User: A tyrosine sits on a loop of my target, facing a nanobody. The target is a cyclic nucleotide-binding domain-containing protein from Nevskiaceae.

Target: MERRSLLRNVYLFSDFSDAELGEIEEIAQPQAHAGSVELFREGQDADSLLIIKYGSVQIAQSGDNNTVMLATLGSGAHFGEMSLLDAEPRSATARTLEDSELVVIAYDKLRAVLDAQPAIAAKFYRALALYLGGRLRATSSDLNFARSRKSGR

Starting nanobody: QVQLQESGGGLVQAGGSLRLSCAASGTISYILMMGWYRQAPGKERELVASITDIGSTKYADSVKGRFTISRDNAKNTVYLQMNSLKPEDTAVYYCAVQAFTRGYGAYAYMYWGQGTQVTVSS

Structure prediction before any mutation:
Amino acid sequence: MERRSLLRNVYLFSDFSDAELGEIEEIAQPQAHAGSVELFREGQDADSLLIIKYGSVQIAQSGDNNTVMLATLGSGAHFGEMSLLDAEPRSATARTLEDSELVVIAYDKLRAVLDAQPAIAAKFYRALALYLGGRLRATSSDLNFARSRKSGR
Amino acid sequence: QVQLQESGGGLVQAGGSLRLSCAASGTISYILMMGWYRQAPGKERELVASITDIGSTKYADSVKGRFTISRDNAKNTVYLQMNSLKPEDTAVYYCAVQAFTRGYGAYAYMYWGQGTQVTVSS
């Protein structure tokens, strides 16, 4: 049985051929972390995309009441992709909740692959656009709910 | 939030067929991808087949030509037609859905079914 790559499970690479996934696998770096490790902090310069192979990662932001938990992400989830596009700092703090294994892809190395191969770039950016479209629909619905609560405060 | 209802597993003779189905329900805002994964004893969980929101499909090399993934968007249901089954296909098969959900729209989550056993006898 052929060895299966974690990268096949990632939506951003979902339209890639096996050869194209191989290009990404060459630049991907595994990292293992104990629980309760801060992977990056809100406001920190961003230089990589992260994918969870095993474990869980909490995403949190500063709020008026100290810390607001935004998400708990598990195996197969990716995060940290927004700064690839807009070069803004990390918008949240990421921390492991348990022993975790991640795959890290440096932006500079990812851009080098995409710049060299327009067919890969087209597939990647189409998937990213669809991902962000889904996110926008979901967050627009959440915003409408929050506005209803604001009027009652 | 998301409930995944799997069905269609069981015991079958080599060369036979099975059809798995998985219906997703709950507070789903948008489904990016649906798929099937399997885990045999002593092995890591592996992707068997996936289908994206735009219809792109991916198959493990070991199942190409024998398995077909499809989805019914109106029912949020994914299917896996498994033909020409081999003993090596014996595993627990898991439905997986990657989706944005209401109240949690900042990140897409991977949701997993409980798994259904497929056993292929020689």

How should I read the comparisons?

Reply: That tyrosine is target Y11; numbering runs sequentially along each chain, without an antibody scheme. Each round makes swaps in the nanobody and compares the result with the reference, the best design so far. All structures and binding effects here are computed, not measured.

User: Would G105→T + Y107→K make the binder better?

Reply: Probably not; it looks far worse. In the reference's CDR3, G105's backbone hydrogen-bonds to target D142, and Y107 rests against target I59, A71 and L73. The variant has no reliable pose, so neither swap can be singled out.

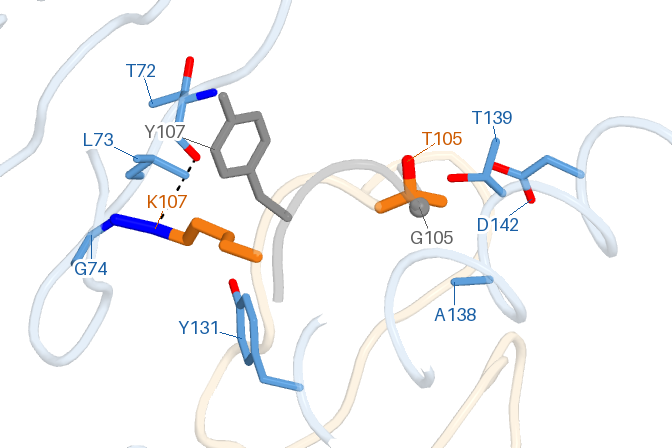
G105→T + Y107→K near target L73 and D142, with old side chains gray, new ones orange and target residues blue. These views use one predicted model apiece and draw its polar contacts as dashes; a bond that most other predictions lack is treated as absent in the text.

User: Would L32→P hurt how it sticks?

Reply: Yes, it's predicted to hurt badly. CDR1's L32 touches both target Y11 and Y131, while proline keeps only Y11. Binder G105 also loses its hydrogen bond. Leucine's reach may be needed to bridge the two rings.

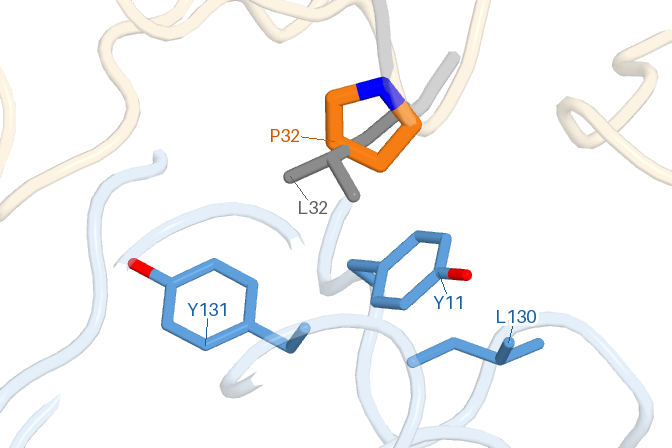
L32→P beside target Y11, L130 and Y131.

User: Should S29→N + A106→P bind worse than the reference?

Reply: Yes, worse in the prediction. CDR1's N29 keeps serine's contact with target A138 and adds a hydrogen bond to S141. CDR3's P106 keeps the backbone bond to target R135 and also leans against it. These contacts don't explain the decline.

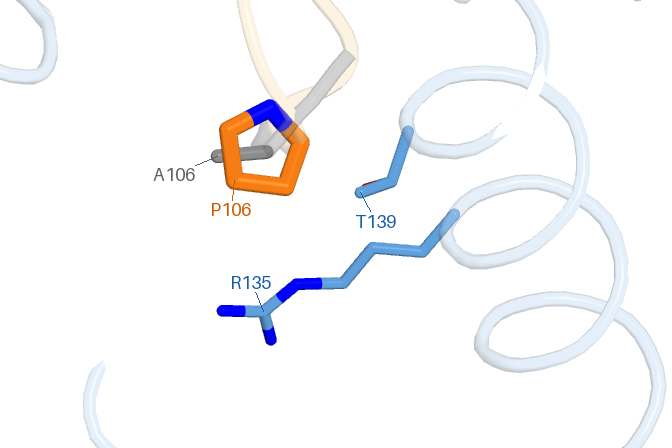
A106→P beside target R135 and T139.

User: Would S56→T be an improvement?

Reply: Probably not; it looks unchanged. CDR2's S56 hydrogen-bonds to target D15, whereas threonine only grazes S14 and D15. That bond seems dispensable, and the starting design remains the reference.

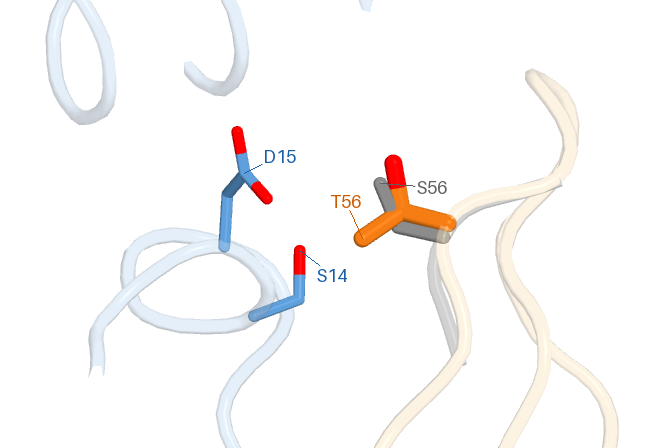
S56→T beside target S14 and D15.

User: Would L32→V weaken binding?

Reply: Yes, it's predicted to weaken it greatly. Like proline, valine keeps target Y11 but loses Y131, and binder G105's bond to target D142 disappears again. Being hydrophobic is apparently insufficient without leucine's length.

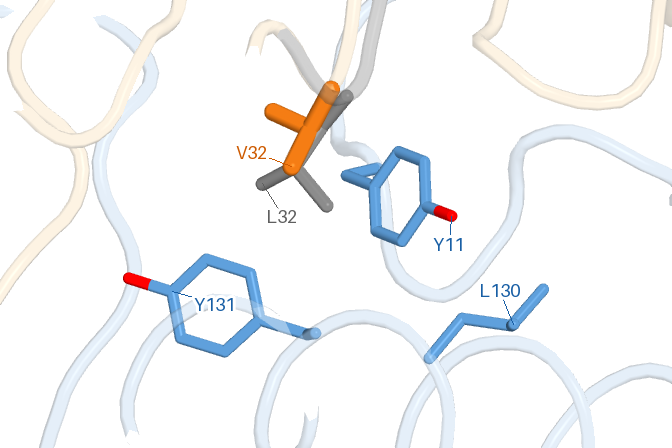
L32→V beside target Y11, L130 and Y131.

User: Should D53→W + F100→H fall below the reference?

Reply: Yes, far below in the prediction. CDR2's D53 hydrogen-bonds to target Y11, and CDR3's F100 lies along the target helix at Y131, G134, R135 and A138. Tryptophan adds bulk and histidine adds polarity, but with no dependable pose, the cause stays open.

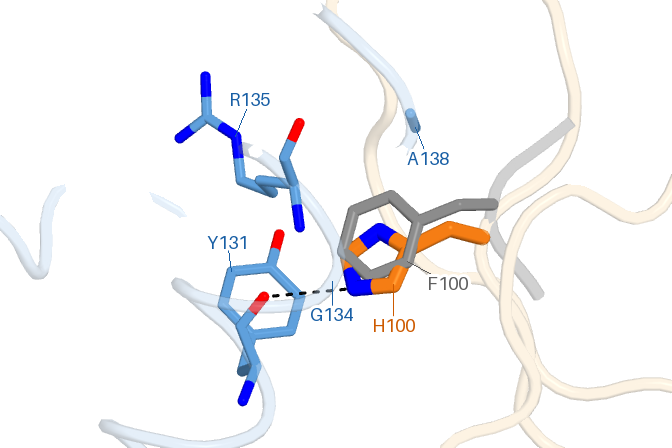
F100→H near target Y131, G134, R135 and A138.

User: Would R102→V help?

Reply: Probably not; it looks about the same. CDR3's R102 only brushes target S141 and D142, and valine brushes just D142. With no salt bridge to lose, the charge seems to contribute little.

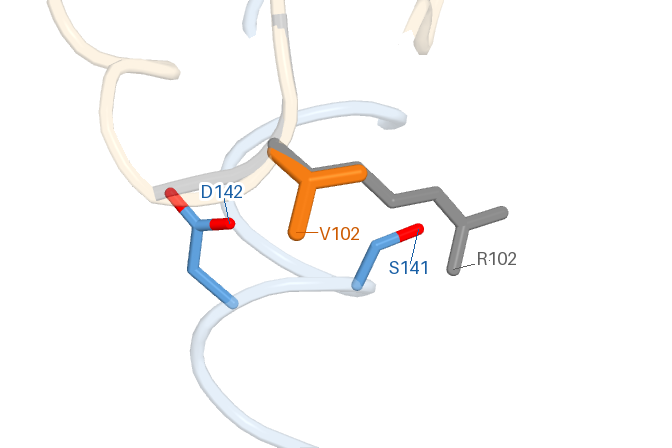
R102→V near target S141 and D142.

User: Would Y107→H hurt?

Reply: No, likely no real effect. Histidine loses target I59 but still covers A71 and L73, so a smaller ring appears adequate on these strands.

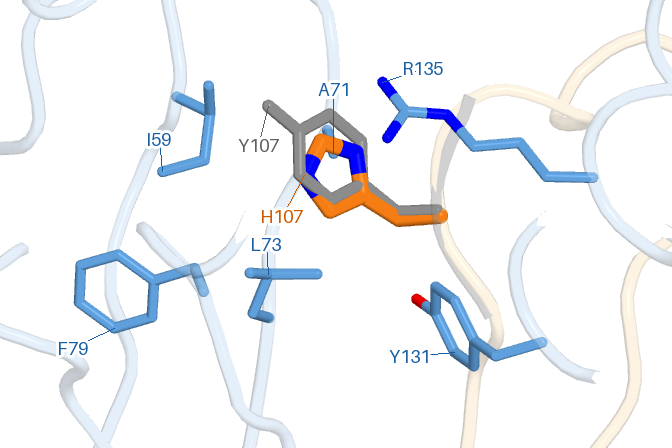
Y107→H among target I59, A71, L73 and F79.

User: Should F100→G + G105→T bind worse?

Reply: Yes, it's expected to be far worse, and no credible pose emerges. One swap removes the ring lying on the target helix; the other puts a branched side chain where glycine's backbone meets target D142. Either or both could be responsible.

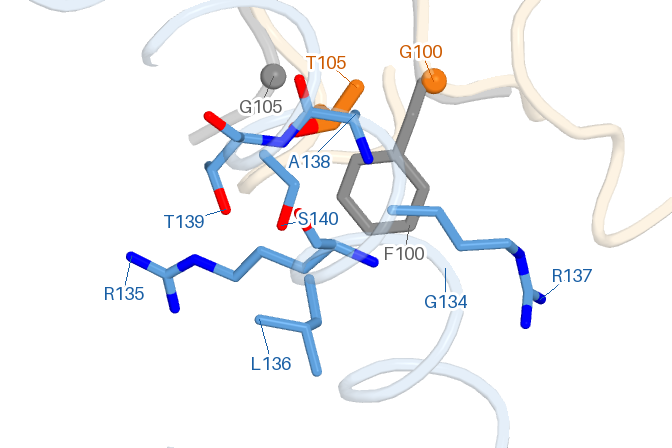
F100→G + G105→T laid onto the reference pose, beside target G134 through S140.

User: Would Y109→S make it better?

Reply: Probably not; it looks unchanged. CDR3's Y109 covers target A71, T72 and L73 and hydrogen-bonds to T72's backbone. Serine barely reaches T72 and L73, while binder Y107 picks up target L70, perhaps compensating. The reference is still the starting design.

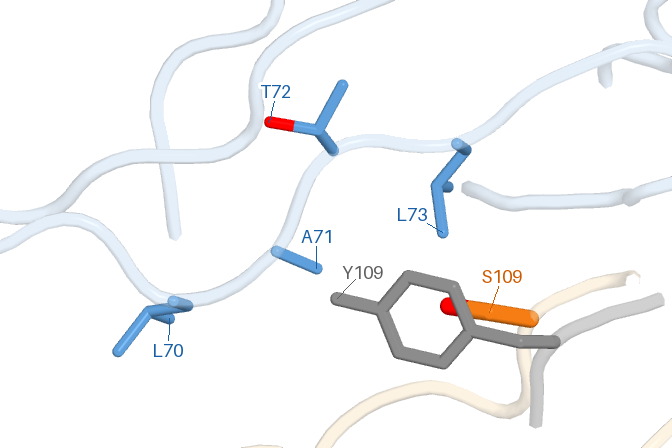
Y109→S beside target L70, A71, T72 and L73.

User: Would Y109→N hurt?

Reply: No, it should help, actually, and it becomes the reference. Asparagine keeps target L73 and hydrogen-bonds to the backbones of both T72 and G74. Its amide plausibly suits this exposed backbone, which serine fails to bond with. Contacts shift elsewhere too, including a new backbone bond between framework R45 and target E2.

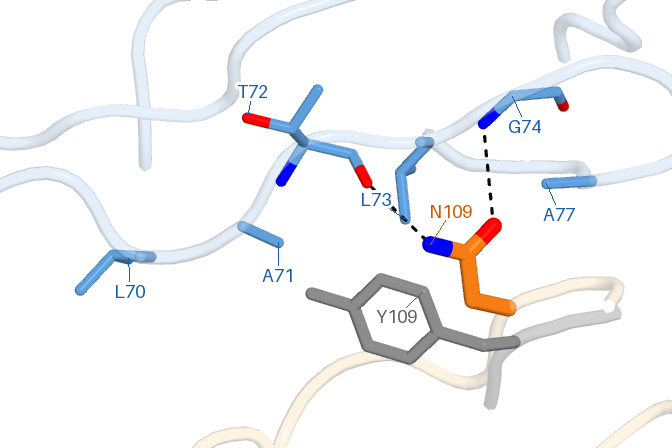
Y109→N beside target T72, L73 and G74.

User: Should F100→Y bind worse than this new reference?

Reply: No, it's predicted to be about the same. Tyrosine still lies on target G134, R135 and A138, trading packing against Y131 for a hydrogen bond to its backbone. Either ring seems to fit, and F100 stays.

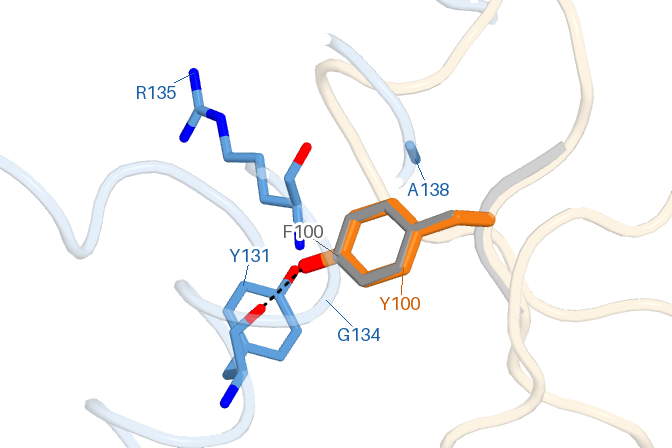
F100→Y beside target Y131, G134, R135 and A138.

User: Would S56→T + A106→L make the binder better?

Reply: Probably, yes, and both swaps carry forward into the reference. T56 rests against target D15 instead of hydrogen-bonding to it. L106 keeps the backbone bond to target R135 and reaches L70 and T139, spanning strand and helix. S56→T alone looks neutral on the starting design, which points toward leucine's added packing, though A106→L isn't tested alone.

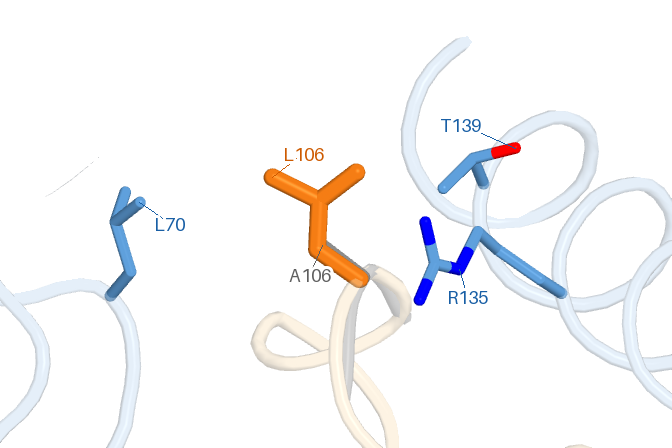
A106→L among target L70, R135 and T139.

User: Would L32→G + F100→Y hurt how it sticks?

Reply: Yes, it's predicted to hurt a great deal. Glycine loses target Y131 and hardly meets Y11. Y100 keeps G134, R135 and A138 but also misses Y131, and framework K64 loses its salt bridge to target D18. Since F100→Y alone looks neutral on the previous reference, losing leucine is the likelier cause.

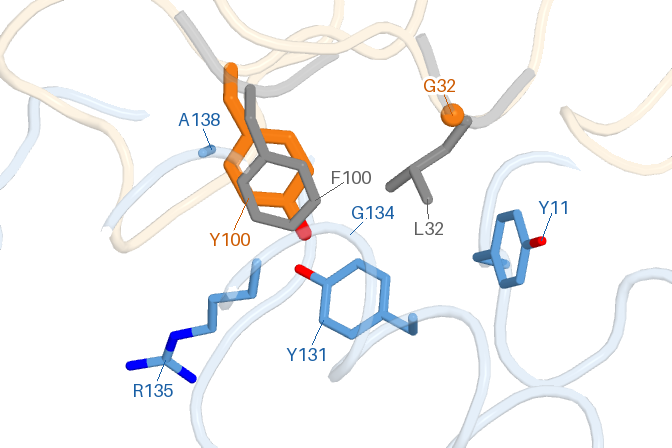
L32→G + F100→Y near target Y11, Y131 and R135.

User: Should G105→R bind worse than the reference?

Reply: Yes, the prediction is worse. Arginine touches target T139 but gives up the backbone bond to D142 without forming a salt bridge. Neighboring binder L106 loses target L70 and T139. Glycine may permit a loop shape that larger residues disturb, consistent with the poor showing of both G105→T pairs.

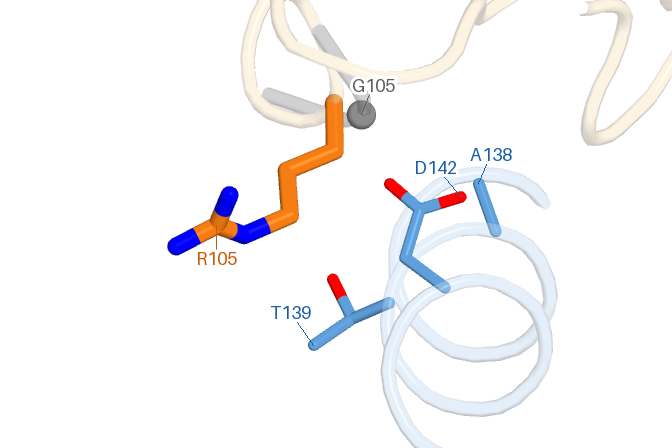
G105→R near target A138, T139 and D142.

User: Would S29→F improve it?

Reply: Probably not; it looks unchanged. Phenylalanine extends serine's contact with target A138 to R137 and S141, while binder Y30 loses target G134. Covering more of this helix surface brings no evident gain, so S29 stays.

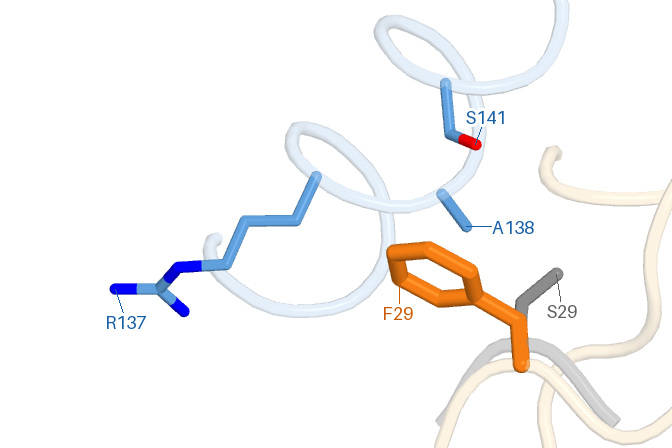
S29→F beside target R137, A138 and S141.

User: Which design comes out best overall?

Reply: The one carrying S56→T + A106→L + Y109→N. It's predicted to bind far better than the start, with a confidently modelled interface.

Its sequence: QVQLQESGGGLVQAGGSLRLSCAASGTISYILMMGWYRQAPGKERELVASITDIGTTKYADSVKGRFTISRDNAKNTVYLQMNSLKPEDTAVYYCAVQAFTRGYGLYANMYWGQGTQVTVSS

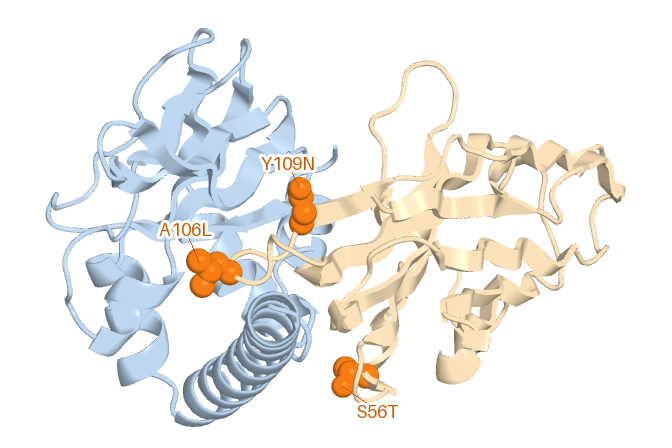
The final complex, with the target pale blue, the binder pale orange and the changed side chains as orange spheres.

User: So what does this target want from a binder?

Reply: The predictions favor a hydrophobic side chain at binder position 32 long enough to touch both target Y11 and Y131, as leucine does. They accept phenylalanine or tyrosine at 100, lying along the target helix from Y131 to A138. They favor glycine at 105, with its backbone bonded to target D142, and probably leucine at 106 to reach target L70 and T139.

On the target's strands, tyrosine or histidine serves at binder 107, and asparagine is favored at 109 for bonding to the backbone of target T72 and G74. Binder D53 hydrogen-bonds to target Y11, but its importance isn't isolated. Positions 29, 56 and 102 tolerate the single swaps tried.

The predictions argue against shortening L32, enlarging G105, or assuming that extra contacts alone make a better design.